A tyrosine projecting from a helix of the target, an RNA-binding protein from Cyanobacteriota, marked the middle of a site that ran along that helix and across neighboring strands. The starting design was a three-helix minibinder of 73 residues. All structures and binding outcomes described here were computed, not measured.

Target: MRYLAEVQKIGTLGSKTQLKLLAYQESEQIWIPVSDEETILSETANKYKAGAFVLVELNKNKQVRQIEQAARPLIGILQSYANLPKKLQRLEEEIALWQQSYSEQKKMLTRRSVALQNREQQLKQQKKDFNHKLEQQREQLDSVWDDLARLRQQLNIDRQKLTQTLQQL

Starting design: SMERQKEMFRLLREAFIYLQEAERSSDPRERRRLLRRAERIIDRLSREFGRTDAADLIVILKVALAIQRRRSS

Structure prediction before any mutation:
Amino acid sequence: MRYLAEVQKIGTLGSKTQLKLLAYQESEQIWIPVSDEETILSETANKYKAGAFVLVELNKNKQVRQIEQAARPLIGILQSYANLPKKLQRLEEEIALWQQSYSEQKKMLTRRSVALQNREQQLKQQKKDFNHKLEQQREQLDSVWDDLARLRQQLNIDRQKLTQTLQQL
Amino acid sequence: SMERQKEMFRLLREAFIYLQEAERSSDPRERRRLLRRAERIIDRLSREFGRTDAADLIVILKVALAIQRRRSS
Repeated sequence: MRYLAEVQKIGTLGSKTQLKLLAYQESEQIWIPVSDEETILSETANKYKAGAFVLVELNKNKQVRQIEQAARPLIGILQSYANLPKKLQRLEEEIALWQQSYSEQKKMLTRRSVALQNREQQLKQQKKDFNHKLEQQREQLDSVWDDLARLRQQLNIDRQKLTQTLQQL
Repeated sequence: SMERQKEMFRLLREAFIYLQEAERSSDPRERRRLLRRAERIIDRLSREFGRTDAADLIVILKVALAIQRRRSS
């Protein structure tokens, strides 16, 4: 894994050299800051002056495999530092736009939720009205059947009276 | 979250301001104090926000801190 590090001289008269790890490379263009203060003693770093920035490749055992001066990445970092206020402002503006968009989406979802509640209430009322109409139709049919039963009974009475009249003469 | 992002920006700006003030200070005692304050903030940023969109900004601040400490000693 490849690290950006600072050379530090420690011990009596700066006789020992250590590397303070600042960031590691996750991909070709992505550097992640080291979250824990981590230093590595290295004799291969002895040739670099205190405060020099180096690119260090470490193996799994935290031993230096390759070390070189970090001139090009350092130049880019220093240029970016001069522009840091502008980068912070742009990032803050982008996040504010995201927050505004999220707030507008939340308001729209609330409106749709209320509209759905109103539609549900309308459908419940329509169902009530339809059931009421069905009950009214059932009552009308029952009334017609009752009228037909009464008419059938009256016709039976009239038929019997006619039959009786004809037999007497 | 919005509150977490606001805290991140506050810390980034505060660290930058301390580094700027340290760069402009002619008093070595005040410079060391400002750089220690910047260091605490940058260390917190590295732990809490190091794997966010601010990773490059935090690395920039770490390098700037290292450069200013070299000039102070």

That tyrosine, target Y81, lay against binder F16, I60 and A64. Below, target residues are identified as such, and all others belong to the binder. Each variant was made from, and compared with, the template, meaning the best design up to that point.

## Variant 1

Upon F9Y+K62E+R70L, the complex was predicted to form far less readily. In the template, F9 lay against target L88, L91, E92 and I95, while K62 and R70 hydrogen-bonded to the target backbone at V34 and A50, respectively. The variant could not be placed reliably, so contacts did not reveal which change was responsible.

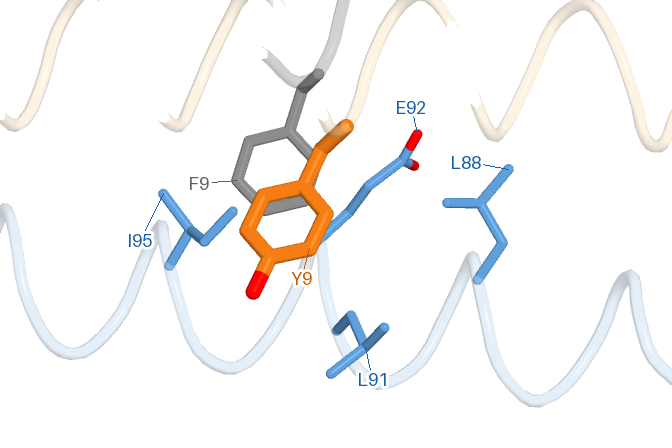
F9Y beside target L88, L91, E92 and I95, with the old side chain gray, the new one orange and target residues blue. Only one of the repeated predictions is pictured each time, with dashes for its possible hydrogen bonds; the text follows the consensus of the predictions, so the two can differ.

## Variant 2

In the Q5A+R13G+F16A+L57P variant, predicted recognition of the target was far poorer, and no dependable binding arrangement emerged. The changes removed the R13 salt bridge to target E92 and the F16 ring covering target Y81, L84 and P85. Glycine and proline may also have destabilized helices 1 and 3.

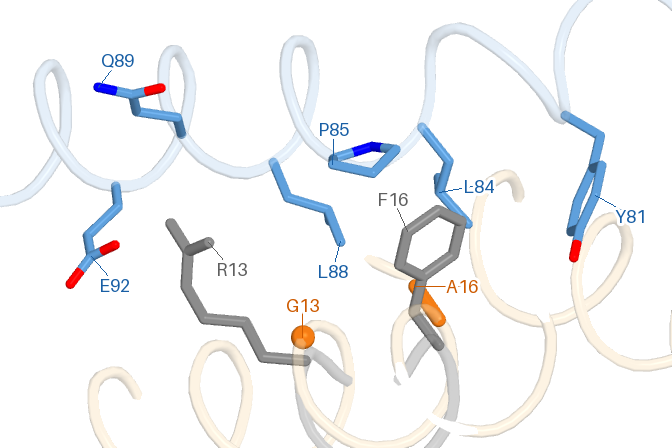
F16A and R13G near target Y81, L84, P85 and E92.

## Variant 3

Swapping in S46I gave a stronger predicted binder, which became the template. Serine in helix 2 had touched target P33, whereas the larger, nonpolar isoleucine also reached target S35. Elsewhere, Q20 gained a hydrogen bond to target Y81 and K62 lost its bond to target V34, so the benefit may not have been purely local.

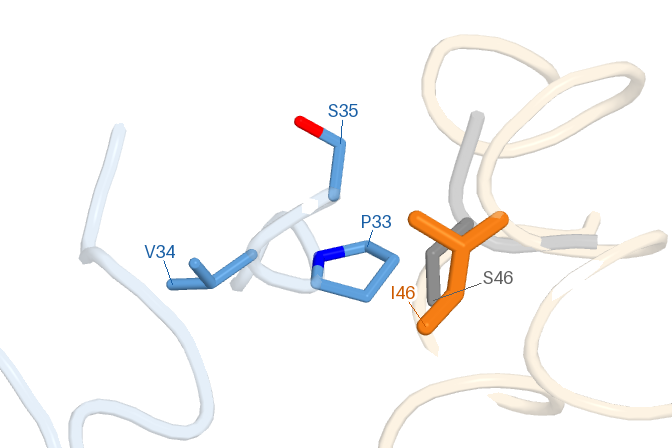
S46I beside target P33, V34 and S35.

## Variant 4

According to the model, I17T+D56N+A64M likely had no effect on binding, and the template was kept. N56 hydrogen-bonded to the backbone of target Q29 and W31, where aspartate had only grazed the latter. Position 64 shifted from target Y81 to L78, and T17 brushed target P85. F16 and Q20 lost their contacts with target Y81, possibly offsetting the gains.

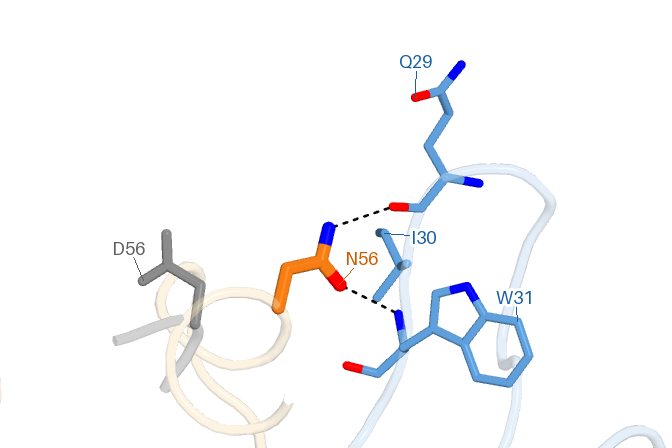
D56N beside target Q29, I30 and W31.

## Variant 5

Upon F9V+Q20E+A66R, the modelled complex formed more readily, and all three changes were carried forward. A66 in helix 3 had touched only target F53. Arginine also reached target L22 and formed a salt bridge with target E6, despite the nearby positive charge of target K20. V9 kept part of the phenylalanine's footprint, and E20 preserved the hydrogen bond to target Y81. The salt bridge was a plausible contributor, but was not tested alone.

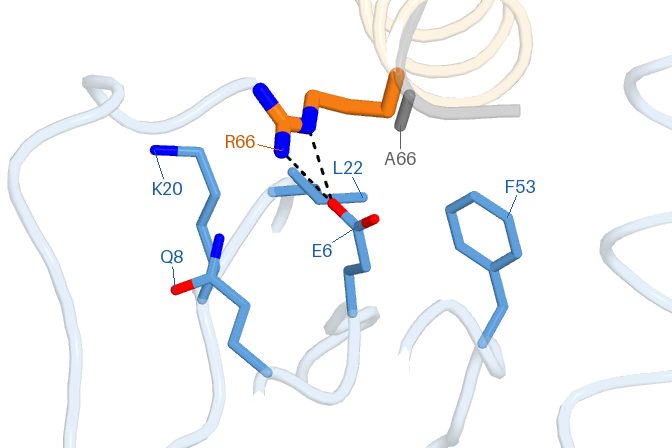
A66R among target E6, K20, L22 and F53.

## Variant 6

In the I67L variant, computed recognition was intact, and the template stayed. Leucine retained the contact between helix 3 and target F53 and added target L78, suggesting that either aliphatic shape suited this hydrophobic patch.

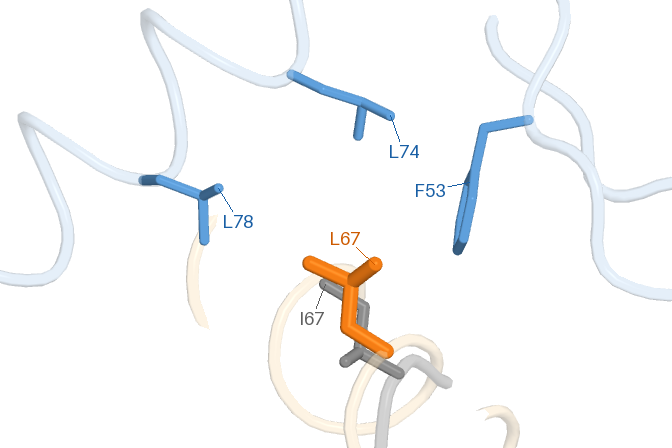
I67L near target F53, L74 and L78.

## Variant 7

Swapping in I60W left a far weaker predicted binder. Isoleucine in helix 3 had nestled against target I77, S80 and Y81. Tryptophan lost target Y81 and reached target K87 instead, and distant K6 lost a hydrogen bond to target Q99. The indole was probably too bulky for this closely fitted position.

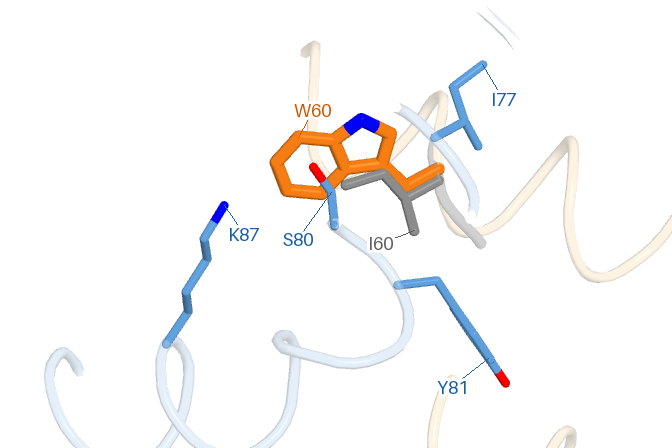
I60W beside target I77, S80, Y81 and K87.

## Variant 8

By the model's account, M2L+F16H+K62L+A64M likely left binding unchanged, and the set was not adopted. H16 retained the phenylalanine's partners, and M64 added target L78. Meanwhile, L2 lost target W98, and L62 kept target L22 but lost the hydrogen bond to target V34. Small gains and losses may have cancelled.

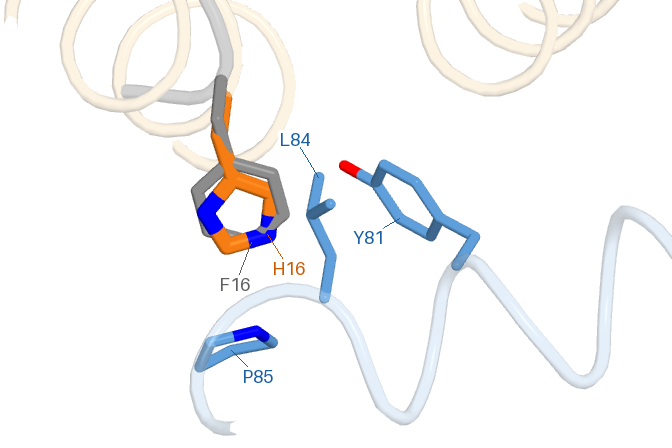
F16H against target Y81, L84 and P85.

## Variant 9

Upon R70K, the complex was predicted to form just as readily, and arginine was retained. Lysine, near the end of helix 3, preserved the positive charge and still touched target G51. It lacked arginine's hydrogen bond to that backbone, which therefore appeared dispensable.

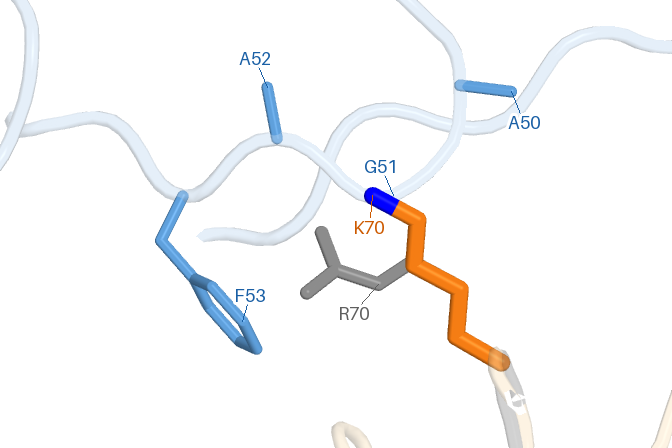
R70K near target A50, G51 and F53.

## Variant 10

In the M2E+L12Q+F16M+R51E variant, modelled recognition was far poorer, with no reliable placement on the target. M2 had covered target W98 and Q99, L12 had met target L88, and loop residue R51 had hydrogen-bonded to target Y24. Making the face of helix 1 more polar while removing its F16 ring may have been costly, although no change was isolated.

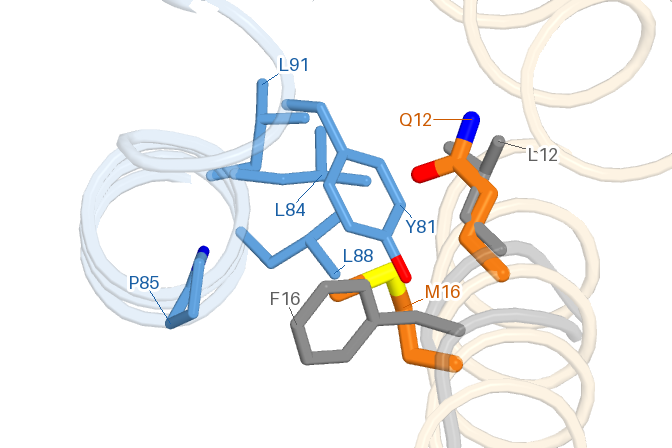
F16M and L12Q, laid onto the earlier design's pose, near target Y81, L84, P85 and L88.

## Variant 11

With I67F swapped in, the design was expected to bind much like the template, which was kept. The ring contacted target L78 instead of F53, and V63 also lost target F53. New contacts from L19 to target Y81 and from V59 to target I32 may have compensated.

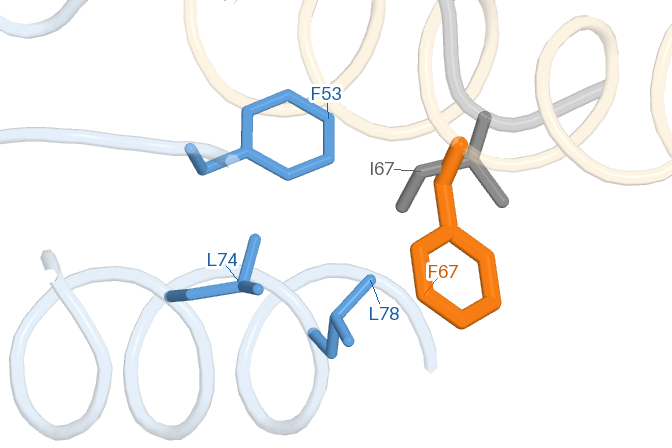
I67F near target F53, L74 and L78.

## Variant 12

The model indicated that A55S+D56N+I60T+A64M likely enhanced binding, and this variant became the template. In helix 3, S55 gained a hydrogen bond to the backbone of target W31, and N56 bonded to that of target Q29 and W31. T60 kept the isoleucine's neighbors and added a hydrogen bond to target S80, while M64 spanned target L78 and Y81. L19 and E20 also settled against target Y81. Because D56N and A64M had appeared in neutral variants, the gain plausibly involved S55, T60 or the combination.

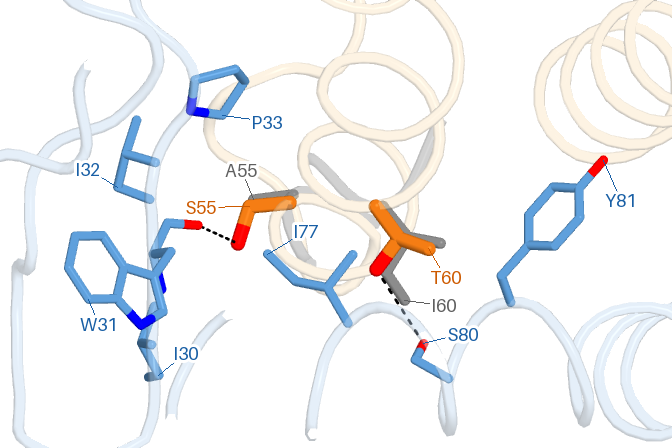
I60T and A55S with target W31, I32, I77, S80 and Y81.

## Variant 13

Upon V9F+N56Q+L57I, the computed complex formed less readily. F9 added target L88, but the longer Q56 lost the backbone bond to target Q29, and I57 no longer reached target K87. The bond from T60 to target S80 also disappeared, suggesting a poorer fit along helix 3.

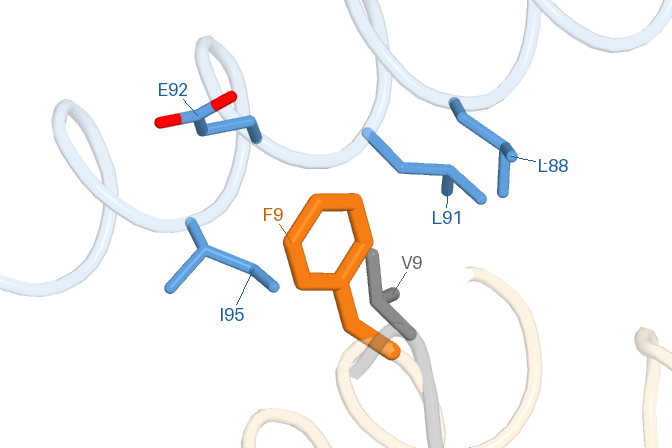
V9F beside target L88, L91, E92 and I95.

## Variant 14

In the M2S+I46S+T60I variant, predicted recognition was far poorer. M2 had rested against target W98, Q99 and Y102, whereas S2 offered only a backbone hydrogen bond to target Q99. I60 lost target S80, while S46 kept the isoleucine's partners. The local losses thus pointed to positions 2 and 60 without separating them.

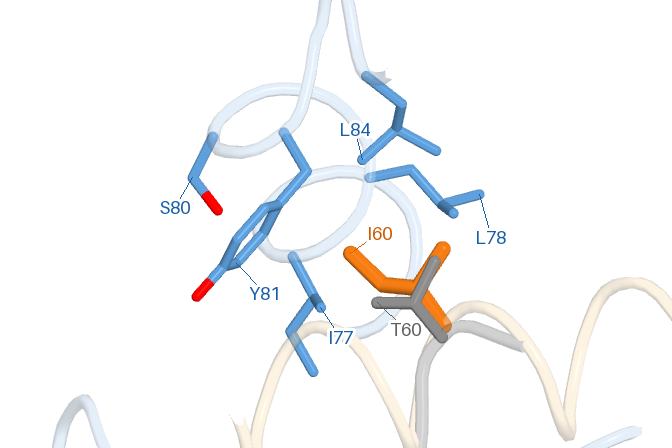
T60I among target I77, S80, Y81 and L84.

## Variant 15

Swapping in F16H alone gave predicted binding like that of the template, which stayed. Histidine covered target Y81, L84 and P85 as phenylalanine had, although L57 lost target K87. As in variant 8, a smaller, more polar ring appeared sufficient.

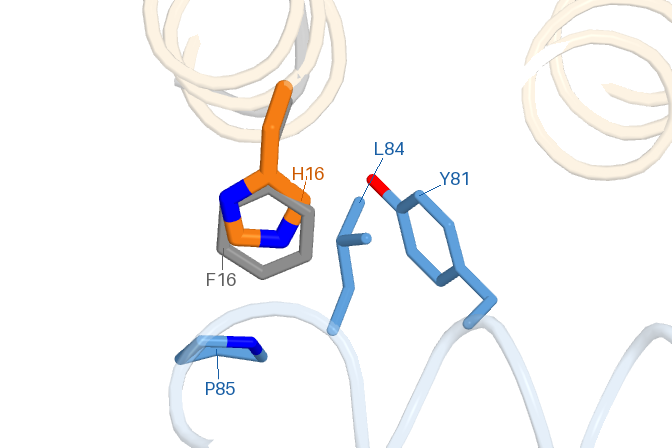
F16H beside target Y81, L84 and P85.

## Variant 16

Judging from the model, I46S likely had no effect on binding, and isoleucine was kept. Serine now touched both target P33 and S35, having reached only the former in the starting design. The advantage seen in variant 3 therefore seemed to depend on the surrounding sequence, and this reversion alone was unlikely to explain variant 14.

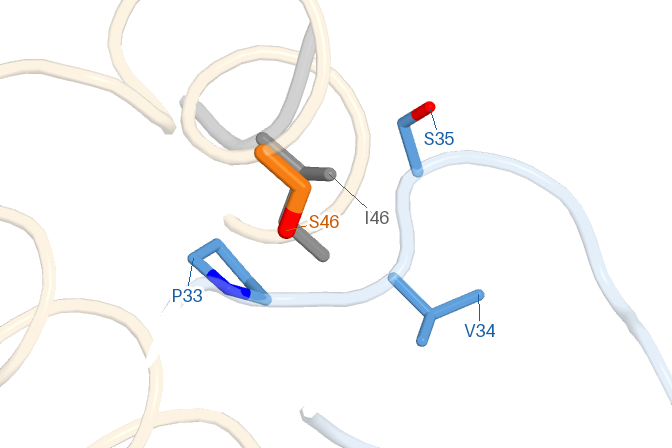
I46S beside target P33, V34 and S35.

## Final design and site preferences

Variant 12 was the best design overall, with a confidently modelled interface and far better predicted binding than the start. It carried F9V+Q20E+S46I+A55S+D56N+I60T+A64M+A66R.

Final design: SMERQKEMVRLLREAFIYLEEAERSSDPRERRRLLRRAERIIDRLIREFGRTDASNLIVTLKVMLRIQRRRSS

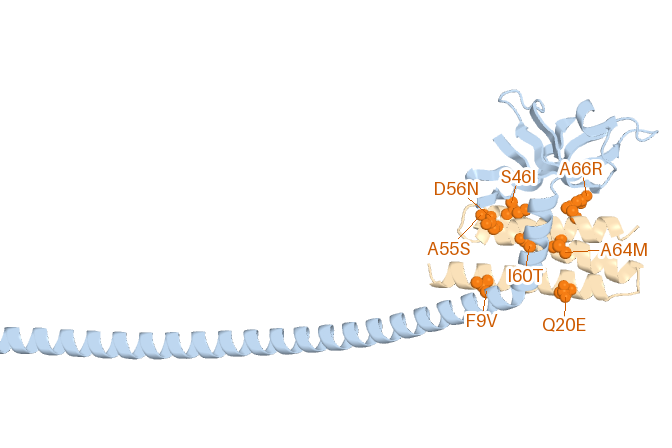
The final complex, with the target pale blue, the binder pale orange and side chains that differ from the start as orange spheres.

The predictions favored a largely nonpolar face on helix 1, with M2, V9, L12 and a ring at position 16 following the target helix, flanked by R13 paired with target E92. Target Y81 was enclosed by F16, L19, T60, L61 and M64 and hydrogen-bonded to E20. On helix 3, the preferred design combined hydrophobic L57, I58, V59 and V63 with short polar side chains at 55 and 56 for the target backbone, a compact threonine at 60 for target S80, and arginine at 66 for target E6. These polar changes were supported only in combinations.

Predicted binding tolerated histidine at 16, leucine or phenylalanine at 67, lysine at 70 and, in the final design, serine at 46. The clearest feature to avoid was a bulky aromatic at 60. The predictions also disfavored combinations that stripped nonpolar side chains from helix 1 or placed glycine and proline within the contacting helices.